# A nanobody interface with Fusobacterium thioredoxin

Target, thioredoxin from Fusobacterium: MSSLINLNEITFKEEVINNKGIVIVDFWAEWCGPCKVLAPILEEISEEGKVKIYKVNVDENPSLAGQFGIKSIPTMVVFENGIRVDQVVGLRPKEEIKEKLAAY

Starting binder, a 121-residue nanobody (VHH): QVQLVESGGGLVQAGGSLRLSCAASGFTSPISAMHWYRQAPGKEREWVAAIYVADGSTHYADSVKGRFTISRDNAKNTVYLQMNSLKPEDTAVYYCNVGAYPSPYMVRLYWGQGTQVTVSS

Computed backbone of the complex, before any changes:
């Protein structure tokens, strides 16, 4: 079962913008096949305990998706101290994602 | 070039009906889902309804369930929203949104320009 928390605008501010660390946000939708393939990969990475990973459903949060210019899904946005520092567009293998995140 | 053109909006009295259309053209990749969103003055854009292409299933926001019906003409890449029992609270700009696969690794999102629906009391 997925343990990753879906955020809304209020919890996004609390958990991402006001966070002093590294946070990954996965923008996704239920109808997005590659998003569903990415989800268990992100759960595995999250379970390793080194990064906080949240999800934002673009159907439920179109204004958040628009605010960050999300034009394709899945898109993982990397936040450091509440500021976007990187993003990864599209489904990637687990090791490619981990390698990118290791730089933070 | 991808185009999404909404039509069918207008002014209607409460209790009335409207049918919105969104004609999708220029897509060279498979469509994943087709949606309607709306944005009322001073409010955030909200999801209204979706049809998922893979299984043909339809999905609705609670605020419109039982009153609105989404449907699709597969032959013409057109999605419809039949809106019945309209309320003043349904007044908004209605937007078509389509997700399509440029590759097996992502879905790209496309937006129409919107069509105004005004429901008078």
């Amino acid at each position: 079962m997925s343990s990753l928390i879906n955020l809304n605008e209020i919890t996004f501010k609390e958990e991402v913008i006001n966070n002093k660390g590294i946070v990954i946000v996965d923008f996704w939708a239920e109808w997005c096949g590659p998003c569903k393939v990415l989800a268990p990969i992100l759960e595995e990475i999250s379970e390793e305990g080194k990064v906080k990973i949240y999800k934002v459903n673009v159907d439920e949060n179109p204004s958040l998706a628009g605010q960050f210019g999300i034009k394709s899904i899945p898109t993982m946005v990397v936040f450091e101290n509440g500021i976007r520092v990187d993003q990864v567009v599209g489904l990637r293998p687990k090791e490619e994602i981990k390698e990118k995140l290791a730089a933070y | 070039q991808v185009q999404l053109v909404e039509s069918g909006g207008g002014l209607v009295q409460a209790g009335g009906s409207l049918r919105l259309s969104c004609a999708a053209s220029g897509f060279t990749s498979p469509i994943s889902a087709m949606h309607w969103y709306r944005q009322a003055p001073g409010k955030e854009r909200e999801w209204v309804a979706a049809i998922y292409v893979a299984d043909g299933s339809t999905h609705y926001a609670d605020s419109v369930k039982g009153r609105f019906t989404i449907s699709r003409d597969n032959a013409k890449n057109t999605v419809y929203l039949q809106m019945n029992s309209l309320k003043p609270e349904d007044t908004a700009v209605y937007y078509c949104n389509v997700g399509a696969y440029p590759s097996p690794y992502m879905v790209r999102l496309y937006w129409g320009q919107g069509t105004q629906v005004t429901v008078s009391s």

The site centred on the target's W31-C32-G33-P34 segment, part of the thioredoxin active-site motif. Around it lay the target's loop residues E30, V58, D59, K71 to P74, G90 and L91, strand residue V89, and helical residues E9, P62 and S63. The nanobody approached with all three CDRs and part of its framework. Residues are numbered sequentially along each chain, not by an antibody scheme.

All structures and binding outcomes here were computed predictions, and none was measured experimentally. Each step was made on the best design so far and compared with it.

## CDR3 along the target's loops

Step 1 replaced the binder's Y101→F, and computed binding went down. The tyrosine had hydrogen-bonded to the backbone of target G33 and rested against P34, whereas phenylalanine only grazed W31, G33 and P34. Binder S32 also lost its hydrogen bond to target W31, and binder M106 its contact with G90. The hydroxyl probably held the ring in place, and the tyrosine was kept.

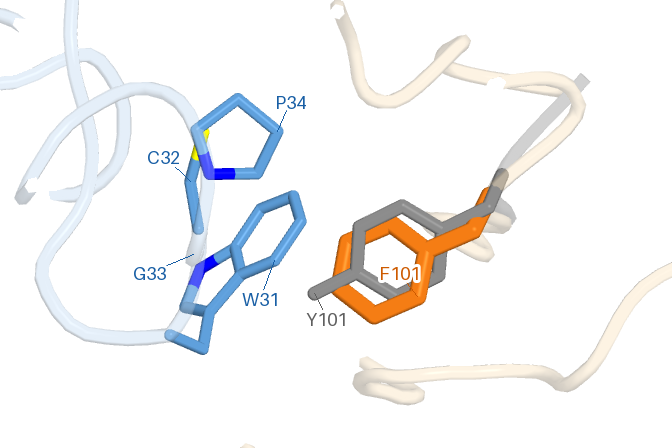
Y101→F near target W31, G33 and P34, with the old side chain in gray, the new one in orange and target residues in blue. These views use one predicted model apiece and draw its polar contacts as dashes; the description keeps to bonds found in a majority of the models.

In step 2, the predicted effect of L109→R in CDR3 was strongly negative. Leucine had lain against target W31 and K71, with a backbone-to-backbone hydrogen bond to K71. The arginine variant could not be placed reliably, so its contacts are unknown. A long, charged side chain may be a poor match for a largely nonpolar spot beside a lysine.

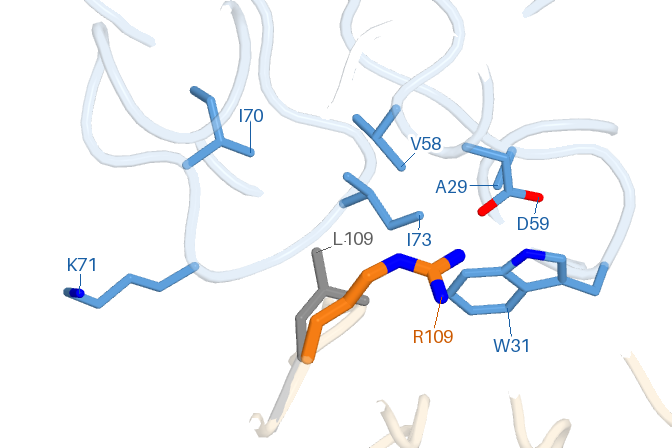
L109→R, laid onto the earlier design's pose, near target W31, D59, K71 and I73.

Step 3 tried L109→I, which was predicted to be helpful. Isoleucine kept the backbone bond to target K71 and the contact with W31, but its side chain now met I73 instead of K71. Branching close to the backbone may have suited both this nonpolar surface and an extended chain. Although binder S32 no longer nestled against target W31, nor binder W47 against D59, I109 was carried forward.

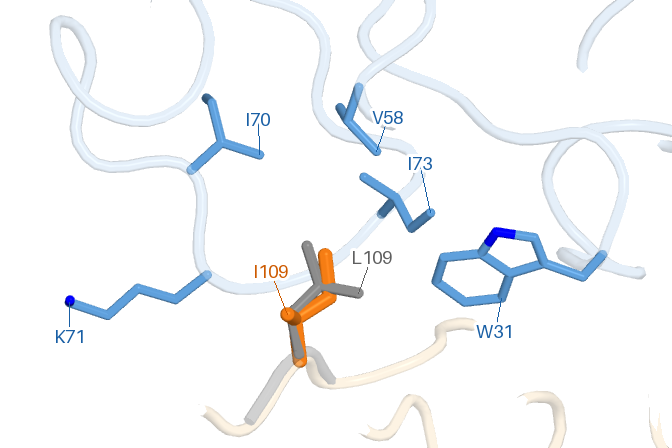
L109→I among target W31, V58, K71 and I73.

With M106→V in step 4, computed binding went up. The CDR3 methionine had reached target V89 and G90; valine touched G90 alone, and binder W47 regained its contact with target D59. Reaching V89 therefore seemed unnecessary. A compact, branched residue may have steadied the loop between binder Y105 and V107, which hydrogen-bonded through their backbones to target L91 and I73, respectively. V106 joined the best design so far.

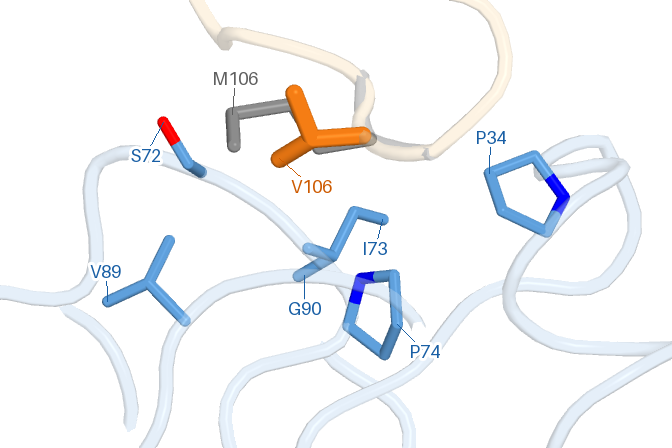
M106→V beside target I73, P74, V89 and G90.

## CDR1 and CDR3 on the active-site segment

Step 5 combined S32→F in CDR1 with V107→L in CDR3, and the pair was predicted to be very harmful. Serine had hydrogen-bonded to the backbone of target W31, while valine sat against W31, C32 and P34. No dependable arrangement of the complex emerged. Both replacements added bulk and could have crowded the interface, but their effects could not be separated. Neither was retained.

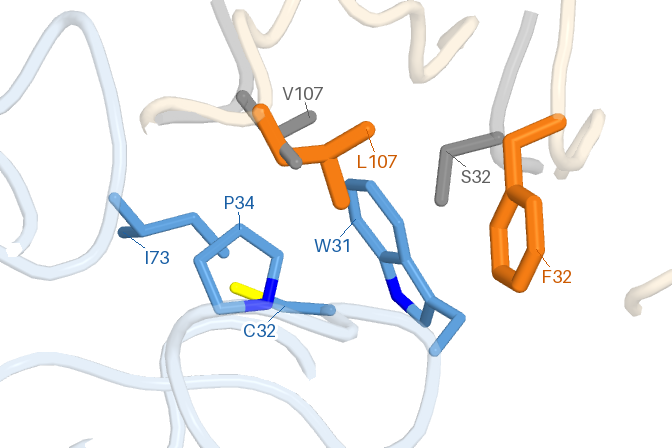
S32→F and V107→L around target W31, C32, P34 and I73.

Step 6 paired S32→A with R108→E and scored above the best design so far in the prediction. Alanine gave up the serine's hydrogen bond to target W31 and made nonpolar contact with that residue instead. At CDR3 position 108, glutamate only skimmed target K71 and S72, as arginine had. Binder V107 gained contact with target I73, and binder W47 lost contact with D59. Both replacements were carried forward, though this step could not divide the credit.

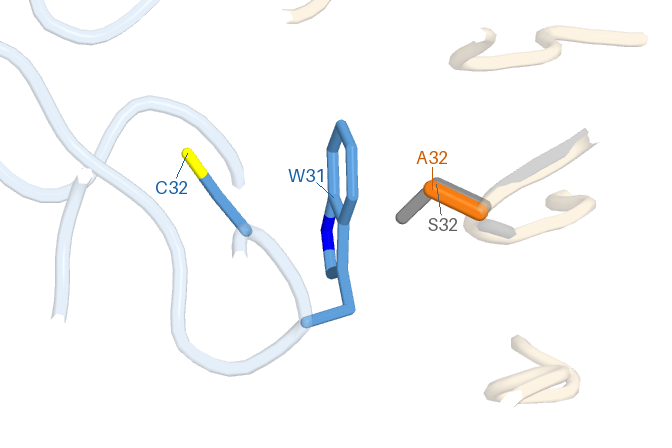
S32→A beside target W31 and C32.

E108→K, in step 7, was predicted to be harmless, leaving computed binding about the same. Lysine also stayed at the fringe of target K71 and S72, although binder V107 lost its contact with I73. Since reversing the charge mattered so little, attraction to K71 was an unlikely explanation for step 6. That pointed toward A32 without isolating it. E108 remained.

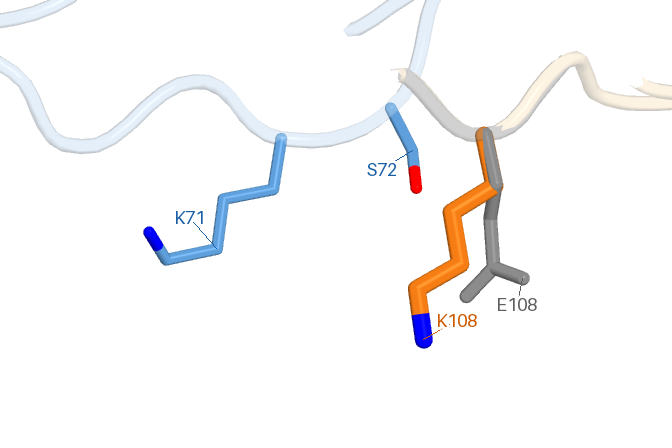
E108→K next to target K71 and S72.

## The surroundings of target W31

Step 8 made the CDR2 replacement Y52→I, and computed binding fell sharply. Tyrosine had spanned target E30 and W31, but isoleucine reached only W31. The shorter aliphatic side chain apparently could not supply what the tyrosine did at this edge of the site, and Y52 stayed.

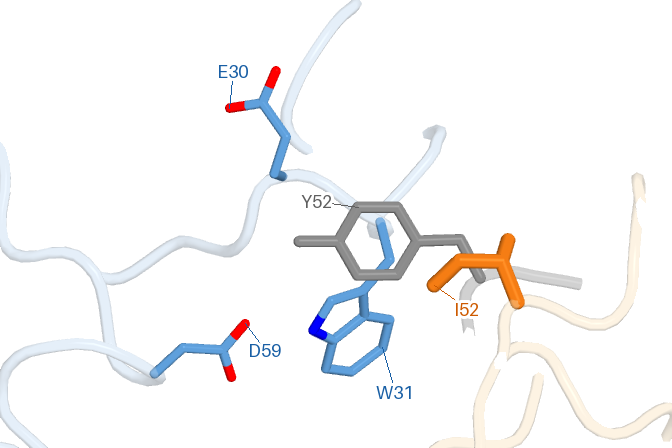
Y52→I near target E30, W31 and D59.

The predicted effect of V107→L together with I109→F, in step 9, was strongly negative. Valine had contacted target W31, C32, P34 and I73, and isoleucine W31 and I73; their backbones had bonded to I73 and K71, respectively. The model found no convincing placement for the variant. Larger side chains may have prevented the close approach that backbone pairing requires. L107 was shared with step 5, which made it suspect, but it was not tested alone.

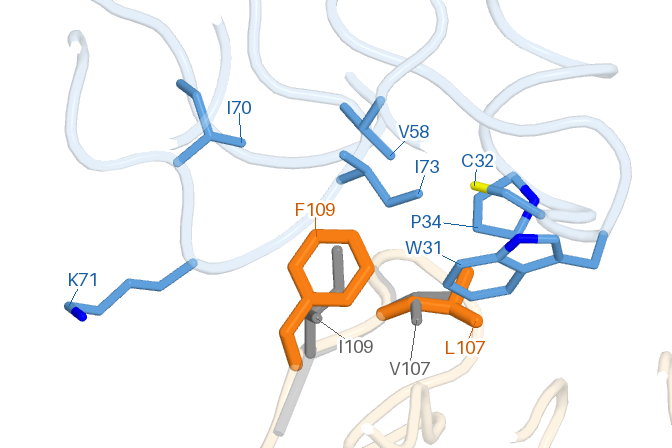
V107→L and I109→F among target W31, C32, P34, K71 and I73.

In step 10, G99→R in CDR3 was predicted to be very harmful. Glycine had made only glancing contact with target W31. Arginine formed a salt bridge with target D59, but binder A32, A33 and H35 all lost their packing against W31. The glycine probably left room for the tryptophan to settle against CDR1, and the new charge pair did not appear to make up for disturbing that fit.

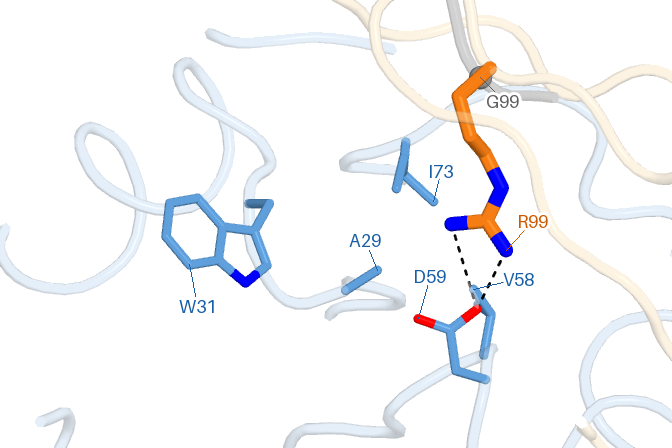
G99→R near target W31, V58, D59 and I73.

## The CDR3 flank and the CDR1 surface

Step 11 introduced V106→G, which lowered computed binding. The valine's contact with target G90 disappeared, and glycine merely brushed P34, I73 and P74. Together with step 4, this suggested that the position favoured a modest side chain: methionine may have been needlessly long and flexible, while glycine offered neither packing nor restraint on the loop. V106 was kept.

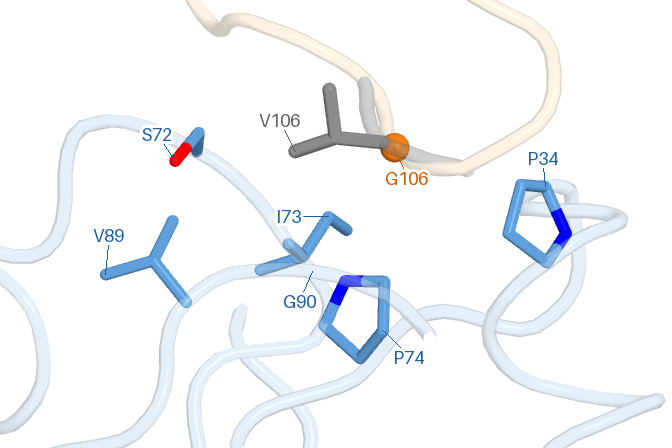
V106→G near target P34, I73, P74 and G90.

A33→V in step 12 scored below the best design so far in the prediction. Both residues touched target W31 from CDR1, and binder H35 gained a hydrogen bond to target D59. However, binder V107 lost its contacts with target C32 and I73. The extra bulk may have shifted the nanobody enough to loosen CDR3, so alanine was retained.

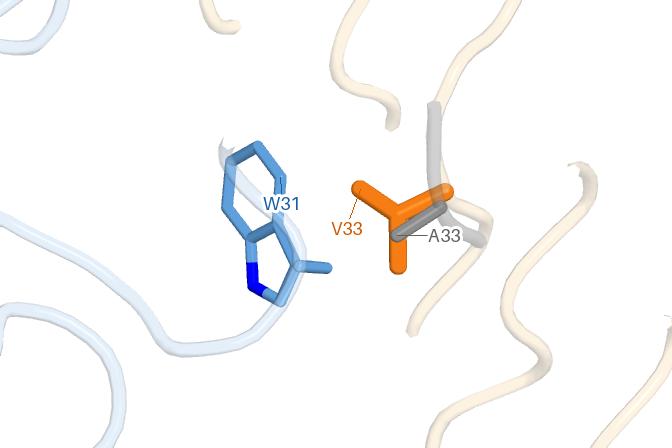
A33→V against target W31.

## CDR2 and the middle of CDR3

Step 13 returned to CDR2 with Y52→V, and the predicted effect was strongly negative. Like isoleucine, valine preserved the contact with target W31 but lost the one with E30. A small nonpolar group touching the tryptophan was evidently not enough to stand in for tyrosine.

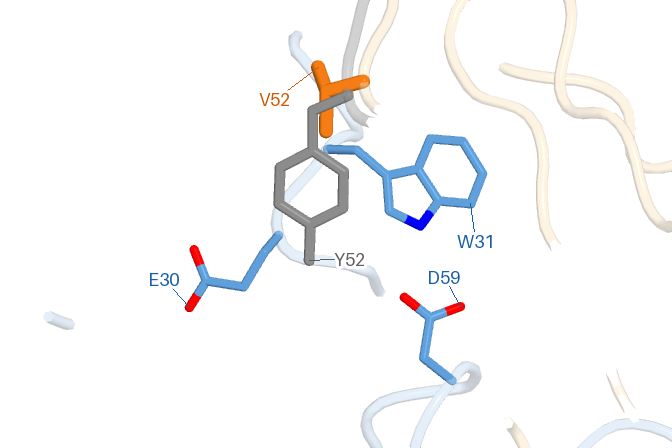
Y52→V near target E30, W31 and D59.

With Y52→N in step 14, computed binding dropped steeply. Asparagine held no persistent contact with the target, giving up both E30 and W31. Its amide could form hydrogen bonds in principle, but it probably lacked the reach and broad surface of the tyrosine.

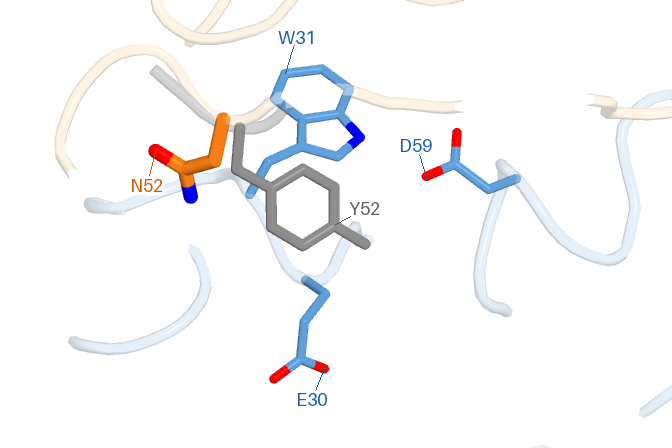
Y52→N near target E30, W31 and D59.

Step 15 joined P104→V with V107→W in CDR3 and was predicted to be very harmful. Proline had only just reached target P34, whereas valine had been closely surrounded by W31, C32, P34 and I73. The variant's position on the target was too uncertain to assign contacts. Tryptophan may have been too large for the valine's space, though removing the proline could also have altered the loop. Neither replacement was kept.

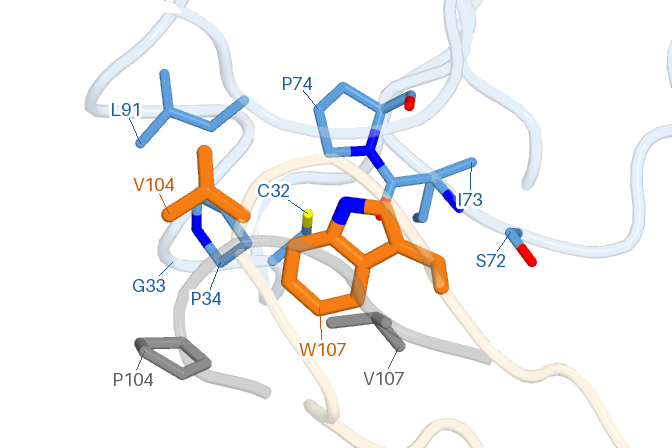
P104→V and V107→W, laid onto the earlier design's pose, near target C32, P34, I73 and L91.

In step 16, Y52→F scored far below the best design so far in the prediction. Phenylalanine touched target E30 and W31 just as tyrosine had, so the contacts did not explain the loss. The comparison implicated the hydroxyl, although no hydrogen bond from it to the target was seen. An aromatic ring alone did not suffice.

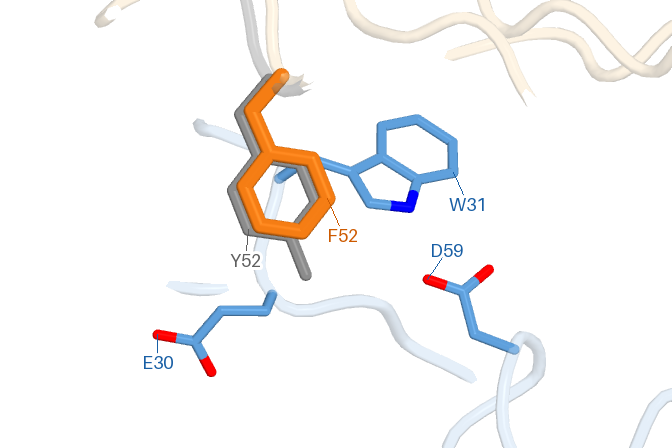
Y52→F beside target E30, W31 and D59.

Step 17 combined Y101→E with P104→W, and computed binding went down. Glutamate lacked the tyrosine's hydrogen bond to target G33 and scarcely reached P34. Tryptophan made a new contact with target L91, where proline had only brushed P34. Losing the tyrosine was a plausible cause, in line with step 1, but the separate effect of W104 remained unknown. Both original residues stayed.

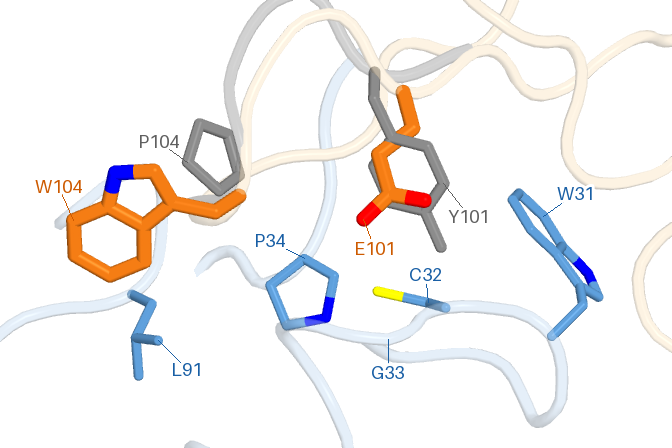
Y101→E and P104→W near target W31, G33, P34 and L91.

The predicted effect of Y52→L in step 18 was strongly negative. Leucine kept the contact with target W31 and lost that with E30, while binder W47 regained contact with target D59. Aliphatic, amide and plain aromatic side chains had all fallen far short here, which suggested that the position needed the tyrosine's ring and hydroxyl together.

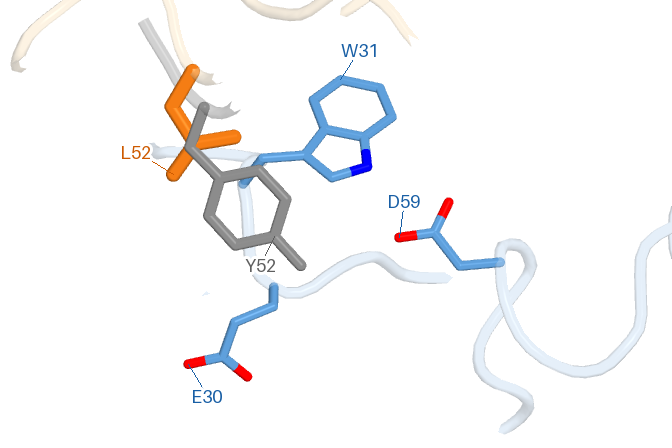
Y52→L near target E30, W31 and D59.

## The whole interface

The overall best design was the one reached in step 6, carrying S32→A, M106→V, R108→E and L109→I. Its computed binding was far above that of the starting nanobody, and its interface was predicted with confidence.

Final sequence: QVQLVESGGGLVQAGGSLRLSCAASGFTSPIAAMHWYRQAPGKEREWVAAIYVADGSTHYADSVKGRFTISRDNAKNTVYLQMNSLKPEDTAVYYCNVGAYPSPYVVEIYWGQGTQVTVSS

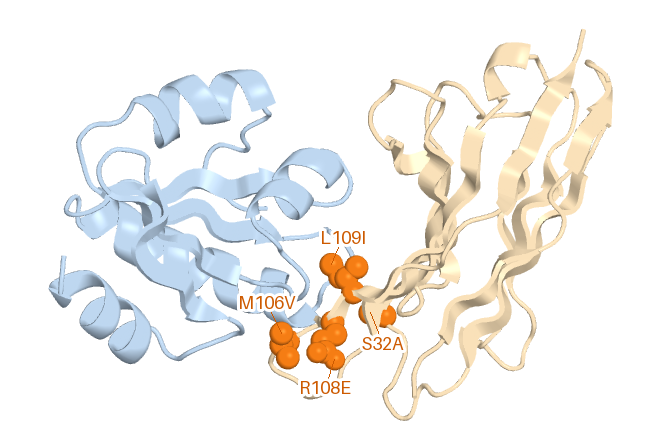
The final complex, with the target in pale blue, the binder in pale orange and the side chains that differ from the start as orange spheres.

The predictions favoured a close, mostly nonpolar fit around target W31, supplied by binder A32, A33, H35, Y52, V107 and I109, with H35 also hydrogen-bonding to it. Small residues at binder positions 33 and 99, and probably 32, appeared to leave the tryptophan the room it needed.

Along CDR3, the models favoured backbone pairing of binder Y105, V107 and I109 with target L91, I73 and K71, respectively, and compact branched side chains: valine at 106 and 107, and isoleucine at 109. Tyrosine was preferred at binder position 52, against target E30 and W31, and at 101, against G33 and P34. Position 108 accepted either charge. In the framework, Y37 bonded to target D59 and touched P62, while E44 bonded to S63 despite lying near the like-charged E9; neither was varied.

The predictions argued against removing either tyrosine's hydroxyl, placing arginine at 99 or 109, enlarging A33, or reducing 106 to glycine. Larger residues at 107 also looked unfavourable, although they were only tried alongside other replacements. Overall, computed binding favoured preserving the fit around target W31 and the CDR3 backbone pairing over adding a salt bridge or hydrogen bond at their expense.